The surface this binder covers on sigM, an RNA polymerase sigma factor from Bacillaceae, is a helical patch of aromatic and aliphatic side chains interspersed with acidic and polar ones. The binder is a 63-residue miniprotein that meets it with two helices. All structures and binding outcomes here are computed, not measured.

Target sequence: MKRKQSLEEIYSEHMQDLFRYLLSLTGDSHYAEDLMQETFYRMLVHIDYYKGEEIRPWLFTIAYNAFIDWYRKEKKYKTTTVEEFHLPNVPSTEHEYFVKHEIASWLDSLYALPLERRNVLLLRDYYGFSYKEIAEMTGLSLAKVKIELHRGRKDTKSIKE

Starting binder: MKKLENFLRRIFKAIFRFVFRAIFGLRRYGGDDSEDIKKEAIKRFVKIAEYLKELLKEALRKE

The predicted pose of the binder on its target:
């Protein structure tokens, strides 16, 4: 039997994971909070039309799309190169104080990656989504997901060492 | 039409932000009483969110 998750259940079960995800993408708790607000607003508007059975991948899709919209605005308003936007010195917020140092170091290494590769690696290796789920969430082909994951693991392996 | 949606969006985000920060701060304490407070805060927020959702549906239909 399938039951539609209530808003209370969605909020209580997914808020922390979505915040951590958005913090991992932005590196800034203020941006992550703003994107959380946007994510749950979009969820509220669309929940009655959602036909899927799994809320968690759908919520992360909304969060990623909200992040992409924000990212495009930031890139548009900055005339500098994308590399300045990727500098890895951002993750030293108070929220990182509650994450183990090994995980924080790995998260720092992700900011050097292209955004798409970073997202695939986060979704697979930190949040445990399947390759199929990631493909649906990102709009990438299954083959592209595997390629980006392989490259991301290779890129971060040299940094971790 | 668009003004009303933007207004409701801002109200939703303000209330969400307040509730999120309250709940997130209580998680740092980890106390048993804080779980009851978190549950009550979530219930009250959900009632407000359901009401705002109905208003947003009406605003979107009036385009």
């Amino acid at each position: 039997m399938k039951r539609k998750q209530s808003l209370e259940e969605i909020y209580s079960e997914h808020m922390q994971d979505l915040f951590r995800y958005l913090l991992s993408l932005t590196g800034d708790s203020h941006y992550a909070e703003d994107l959380m607000q946007e994510t749950f607003y979009r969820m509220l508007v669309h929940i009655d039309y959602y036909k899927g059975e799994e809320i968690r991948p759908w919520l992360f899709t909304i969060a990623y799309n909200a992040f992409i919209d924000w990212y495009r605005k930031e890139k548009k308003y900055k005339t500098t190169t994308v590399e300045e936007f990727h500098l890895p010195n951002v993750p030293s917020t108070e929220h990182e104080y509650f994450v183990k140092h090994e995980i924080a170091s790995w998260l720092d290494s992700l900011y050097a990656l292209p955004l798409e590769r970073r997202n695939v690696l986060l979704l697979r290796d930190y949040y445990g989504f399947s390759y199929k789920e990631i493909a649906e969430m990102t709009g990438l082909s299954l083959a592209k997901v595997k390629i980006e994951l392989h490259r991301g693991r290779k890129d971060t392996k040299s940094i971790k060492e | 039409m668009k003004k009303l949606e933007n207004f409701l969006r801002r109200i939703f985000k303000a209330i969400f932000r307040f509730v999120f920060r309250a709940i997130f701060g209580l998680r740092r304490y980890g106390g048993d009483d804080s779980e009851d407070i978190k549950k009550e805060a979530i219930k009250r927020f959900v009632k407000i969110a359901e009401y705002l959702k109905e208003l947003l549906k009406e605003a979107l239909r009036k385009e």

At the start, the binder's first helix lays F12, F16 and F20 across the patch, while its R9, K13 and R21 pair with target glutamates. The second helix runs from target L7 and E8 to L44 and D48. Each design is built on and compared with the reference, meaning the best design so far, and every substitution is in the binder.

Q: Does binding survive F24K/K53L intact?

A: No, it is predicted to weaken. In the reference, binder F24 rests against target F19, and binder K53 lies on target L44 while forming a salt bridge with D48. Leucine cannot keep that charge pair, a plausible cost, but the variant has no reliable pose in which to check.

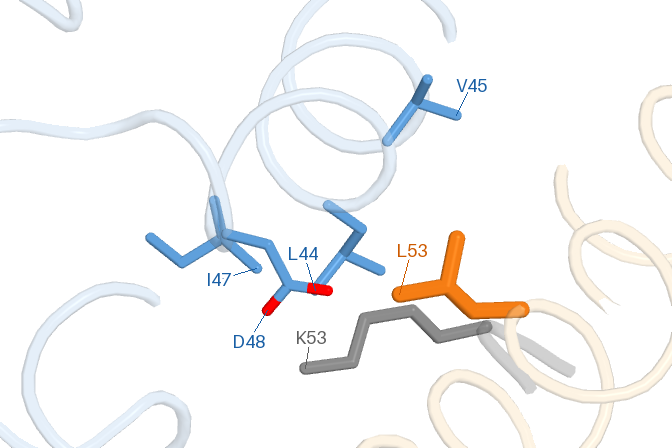
K53L near target L44 and D48, with the old side chain gray, the new one orange and target residues blue. In every panel, a dashed line is a polar contact in that particular model; the text counts only contacts that most of the models share.

Q: Is the F16L/K53L variant a stronger binder than the reference?

A: No, it is modelled as weaker. Binder F16 spans target Y11, M36, Q37 and F40, whereas leucine reaches only Q37. Binder L53 keeps target L44 but loses the bridge to D48. Either loss could matter, and new contacts elsewhere apparently do not compensate.

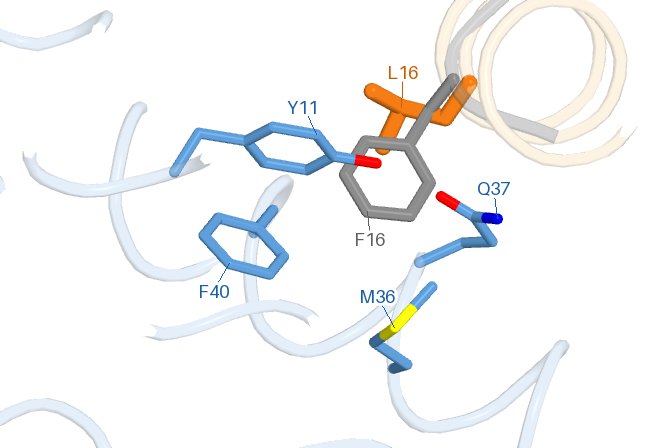
F16L among target Y11, M36, Q37 and F40.

Q: How would F12M/R17E change the interaction with the target?

A: It would weaken it greatly, by prediction. In the reference, binder F12 nestles against target F40, Y41 and L44, and binder R17 against target Q37. No dependable pose emerges for the variant, so losing an aromatic ring and adding negative charge near an acidic surface are only possible explanations.

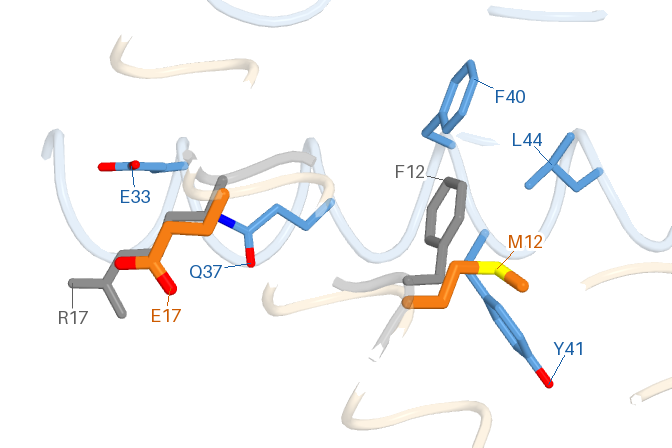
F12M/R17E with target Q37, F40, Y41 and L44.

Q: Is complex formation favoured or disfavoured by F24K/R27E?

A: Favoured in the model, and this design becomes the reference. Binder F24 gives up target F19, binder R27 gives up its hydrogen bond to target Q16, and neither replacement finds a steady partner. Elsewhere, binder K13 gains a salt bridge to target D34, and binder K53 and K57 settle against target D48. The benefit may be indirect, since the local contacts do not explain it.

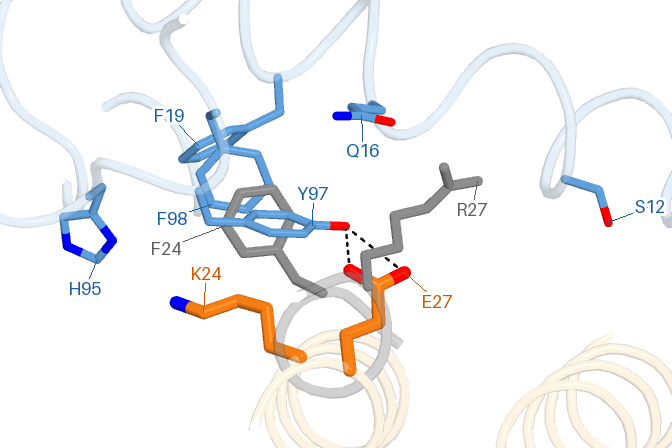
F24K/R27E near target Q16, F19 and Y97.

Q: Is the effect of F45L/L60R on affinity positive, negative, or null?

A: Null, as predicted, so the reference stays. On the binder's second helix, L45 meets target Y11 as the phenylalanine does, suggesting that a ring is unnecessary there. Binder L60 has no stable contact, and arginine in its place only grazes target V45.

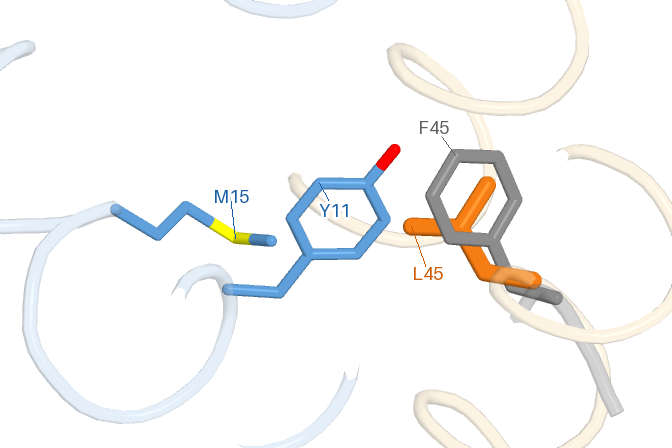
F45L beside target Y11 and M15.

Q: Does binding survive R17S/I42E intact?

A: No, predicted binding weakens sharply. Binder R17 only brushes target E33 and Q37 in this reference, while binder I42 sits against target E8 and S12. A glutamate facing E8 could be repelled, but the variant cannot be placed with confidence and neither substitution is tested alone.

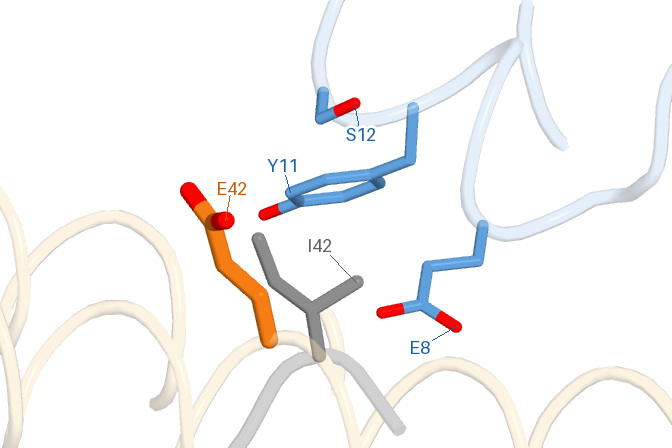
I42E beside target E8, Y11 and S12.

Q: Is the R21K/I23M variant a stronger binder than the reference?

A: No, it is predicted to be weaker. Binder M23 reaches target M15, which the isoleucine does not steadily touch, but binder K21 loses the arginine's salt bridge with target E33. Lysine keeps the charge with less reach, which may matter, although the methionine could carry its own cost.

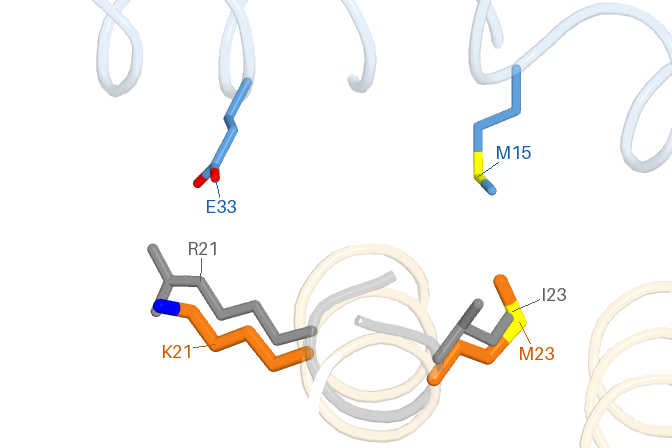
R21K/I23M with target M15 and E33.

Q: How would R17Q/E27Q change the interaction with the target?

A: It likely wouldn't change it, according to the model. Binder Q17 skims target E33 and Q37 much as the arginine does. Binder Q27 gains a hydrogen bond to target Q16, while binder K13 loses its bridge to target D34. These changes may offset each other, and neither substitution is kept.

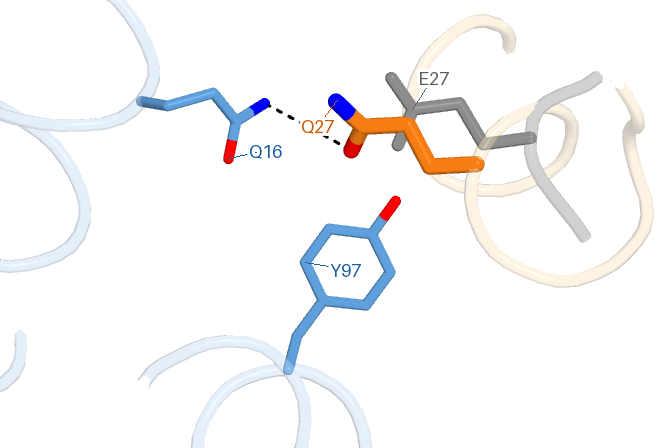
E27Q near target Q16 and Y97.

Q: Is complex formation favoured or disfavoured by R9N/E27L?

A: Strongly disfavoured in the prediction. Binder R9 pairs with target E38 and lies along Y41, whereas binder E27 has no lasting contact. Short, neutral asparagine cannot replace that salt bridge, making R9N the likelier cause, though the variant has no trustworthy pose to confirm it.

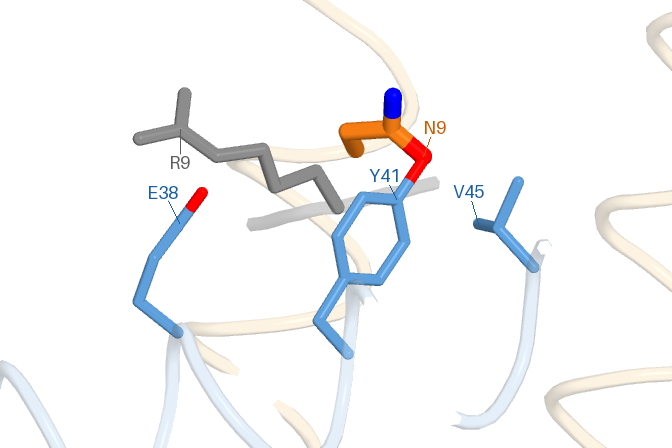
R9N laid onto the reference pose, near target E38, Y41 and V45.

Q: Is the effect of F45L/A49S on affinity positive, negative, or null?

A: Positive in the model, and both substitutions join the reference. Binder A49 touches target L44; serine keeps that contact, also rests against target Y11, and hydrogen-bonds to it through its small hydroxyl group. Binder L45 stays on Y11 too. Because F45L makes little difference when paired with L60R, the serine is the likelier source of the gain.

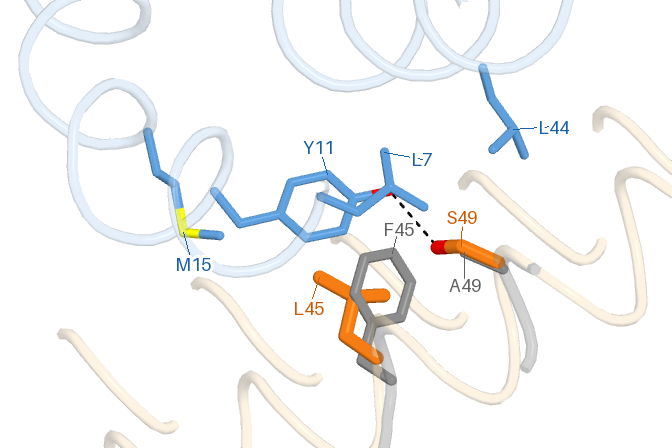
F45L/A49S with target L7, Y11, M15 and L44.

Q: Does binding survive F12W/F16L intact?

A: No, computed binding weakens. Binder W12 keeps target Y41 and L44 but trades F40 for Y11. Binder L16 retains target M15, M36, Q37 and F40 but loses Y11. Both designs containing F16L fare worse, hinting that the broad phenyl ring fits better, though each has a second substitution.

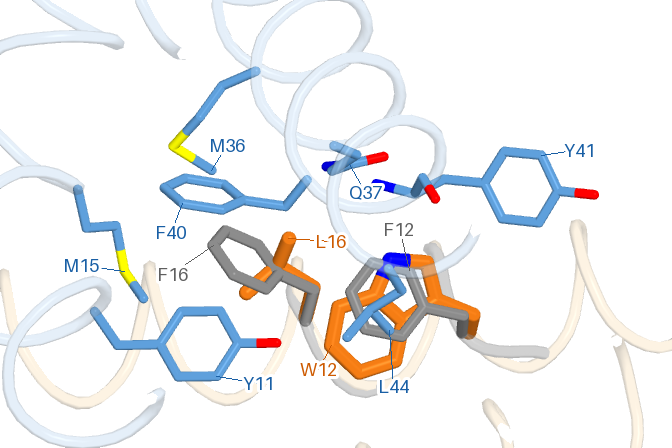
F12W/F16L among target Y11, M36, F40, Y41 and L44.

Q: Is the F12W/F20M variant a stronger binder than the reference?

A: No, it is expected to be weaker. Here binder W12 keeps target F40, Y41 and L44 and adds Y11. Binder M20 holds target M15 and M36 but lets go of F19 and E33, and binder K13 loses its bridge to target D34. Methionine may be too slender to cover the ring's footprint.

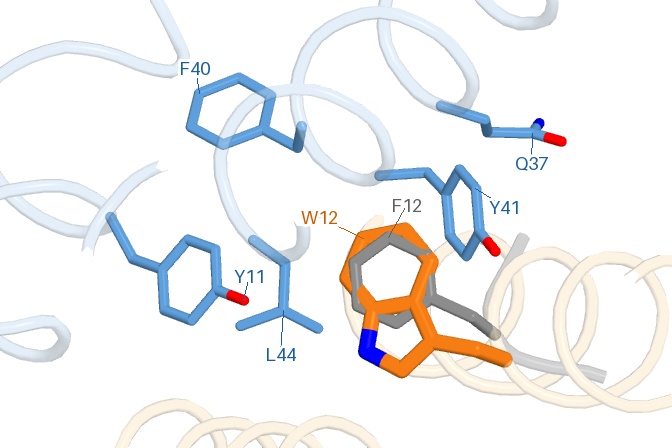
F12W against target Y11, F40, Y41 and L44.

Q: How would F12I/R17E change the interaction with the target?

A: It would weaken it severely, the model suggests. Binder I12 still meets target F40, Y41 and L44, and binder E17 still meets target Q37, so those contacts do not explain the drop. Binder K13 does lose its bridge to target D34. Both designs with R17E fare very poorly, consistent with charge repulsion, but both also replace binder F12.

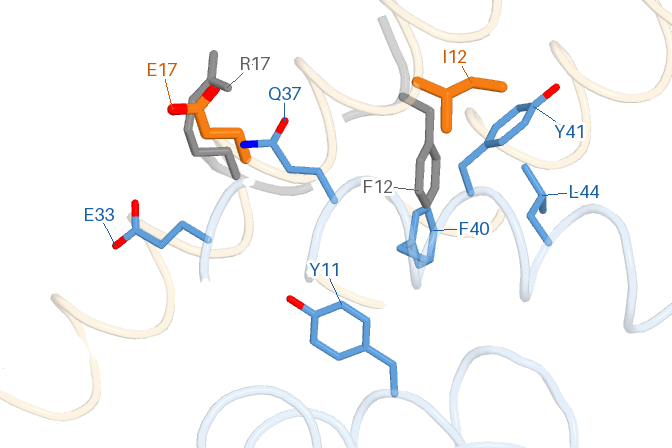
F12I/R17E with target E33, Q37, F40, Y41 and L44.

Q: Is complex formation favoured or disfavoured by R21K/E27Q?

A: Neither; predicted formation is essentially unaffected, and the reference stands. Binder K21 makes only glancing contact with target E33 in place of the arginine's salt bridge, while binder Q27 turns a faint contact with target Q16 into a hydrogen bond. The bridge thus appears dispensable here, perhaps because the new bond compensates.

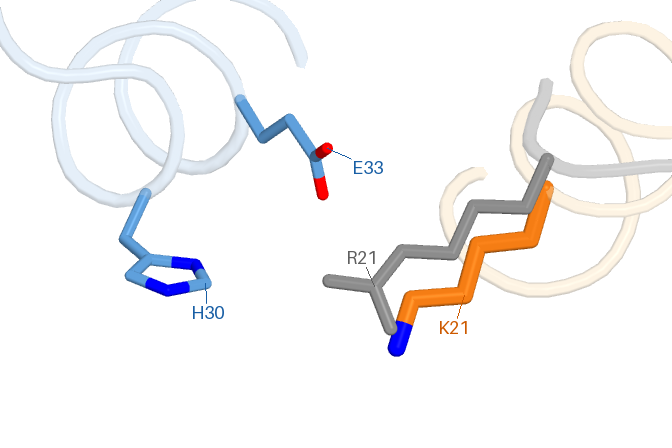
R21K near target H30 and E33.

Q: Is the effect of K13P/F20L on affinity positive, negative, or null?

A: Strongly negative, by prediction. Binder P13 still touches target Q37 but forfeits the lysine's salt bridges to D34 and E38. Proline also lacks a backbone amide hydrogen and may distort the first helix. Binder L20 keeps target M15, F19 and E33 but no longer reaches M36.

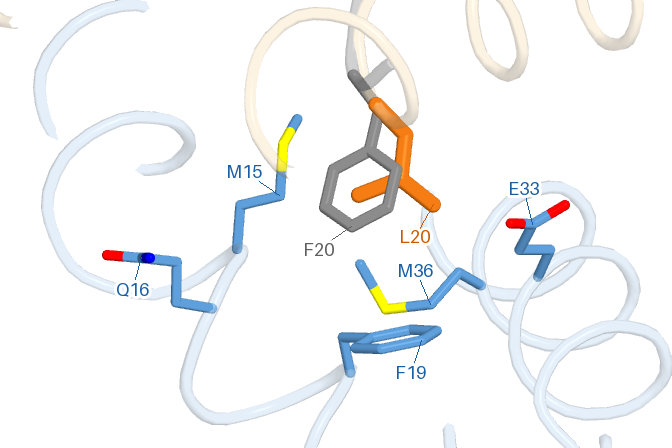
F20L among target M15, F19, E33 and M36.

Q: Does binding survive F20V/K43P intact?

A: No, modelled binding falls steeply. Binder V20 has no steady hold on target M15, F19, E33 or M36, all of which the phenylalanine reaches. Binder P43 loses the lysine's contact with target E8 and may disrupt the second helix, so both helices could be compromised.

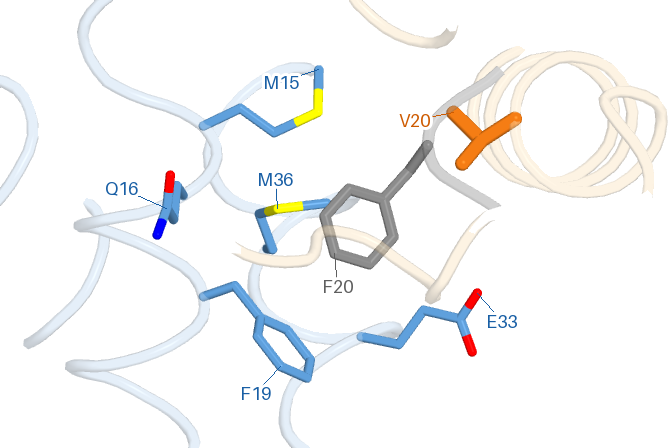
F20V with target M15, F19, E33 and M36.

Q: Is the F20I/R21Q variant a stronger binder than the reference?

A: No, it is computed to be weaker. Binder I20 keeps target M15 and M36 but misses F19 and E33. Binder Q21 offers target E33 a neutral hydrogen bond in place of a salt bridge. Reduced packing and lost charge attraction may both contribute.

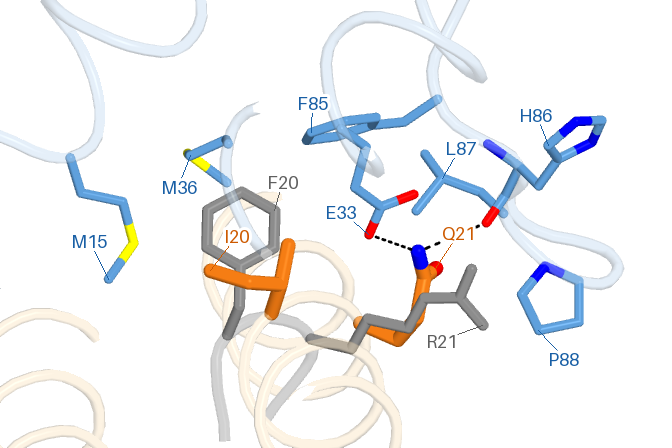
F20I/R21Q near target M15, E33 and M36.

Q: How would F12V/F20A change the interaction with the target?

A: It would weaken it, in the model. Binder V12 still touches target F40, Y41 and L44, but binder A20 loses the ring's partners and merely grazes target Y11. The pose shifts, bringing binder L45 and S49 against target F40, which may partly cushion the loss of both rings.

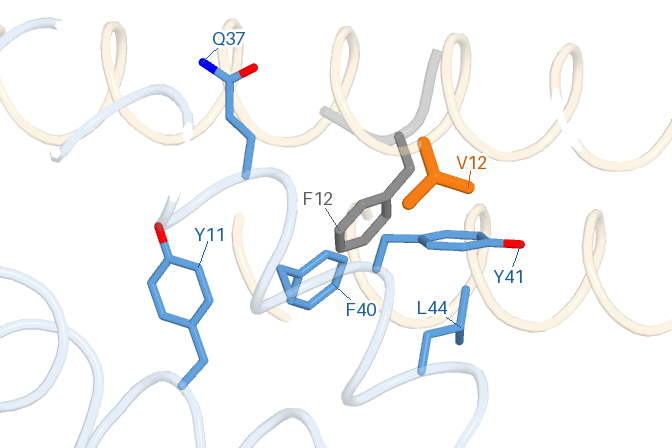
F12V beside target F40, Y41 and L44.

The best design overall carries F24K/R27E/F45L/A49S. It is predicted to bind far better than the starting design, with a confidently modelled interface.

Final binder: MKKLENFLRRIFKAIFRFVFRAIKGLERYGGDDSEDIKKEAIKRLVKISEYLKELLKEALRKE

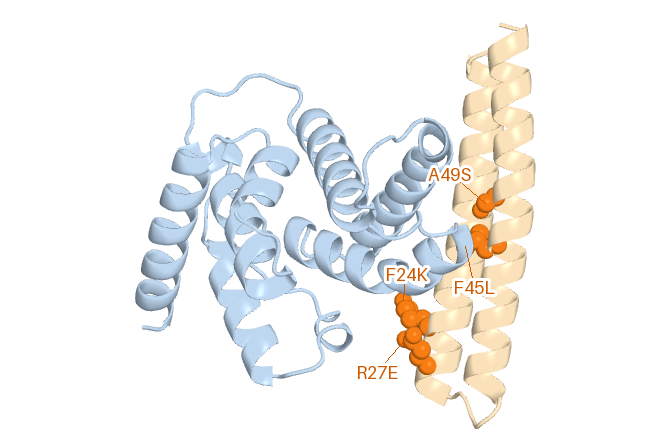
The whole final complex, with the target pale blue, the binder pale orange and the F24K/R27E/F45L/A49S side chains as orange spheres.

For this target, the predictions favour a row of phenylalanines on the binder's first helix: F12 against target F40, Y41 and L44, F16 against target Y11, M36 and F40, and F20 against target M15, F19 and M36. Every design that alters this row fares worse, although always with two substitutions at once. Alongside it, they favour long, positive side chains, with binder R9 and K13 facing target E38 and D34, and the more negotiable binder R21 facing target E33.

On the second helix, the favoured arrangement has aliphatic binder I42, L45 and V46 around target E8 and Y11, a small hydroxyl at binder position 49 to hydrogen-bond with Y11, and binder K53 and K57 opposite target D48. Binder positions 24 and 27 accept polar or charged residues. The predictions argue against resizing the central rings, removing the positive charge at binder positions 9, 13 or 53, placing glutamate at 17 or 42 near the target's own acids, and putting proline in either helix.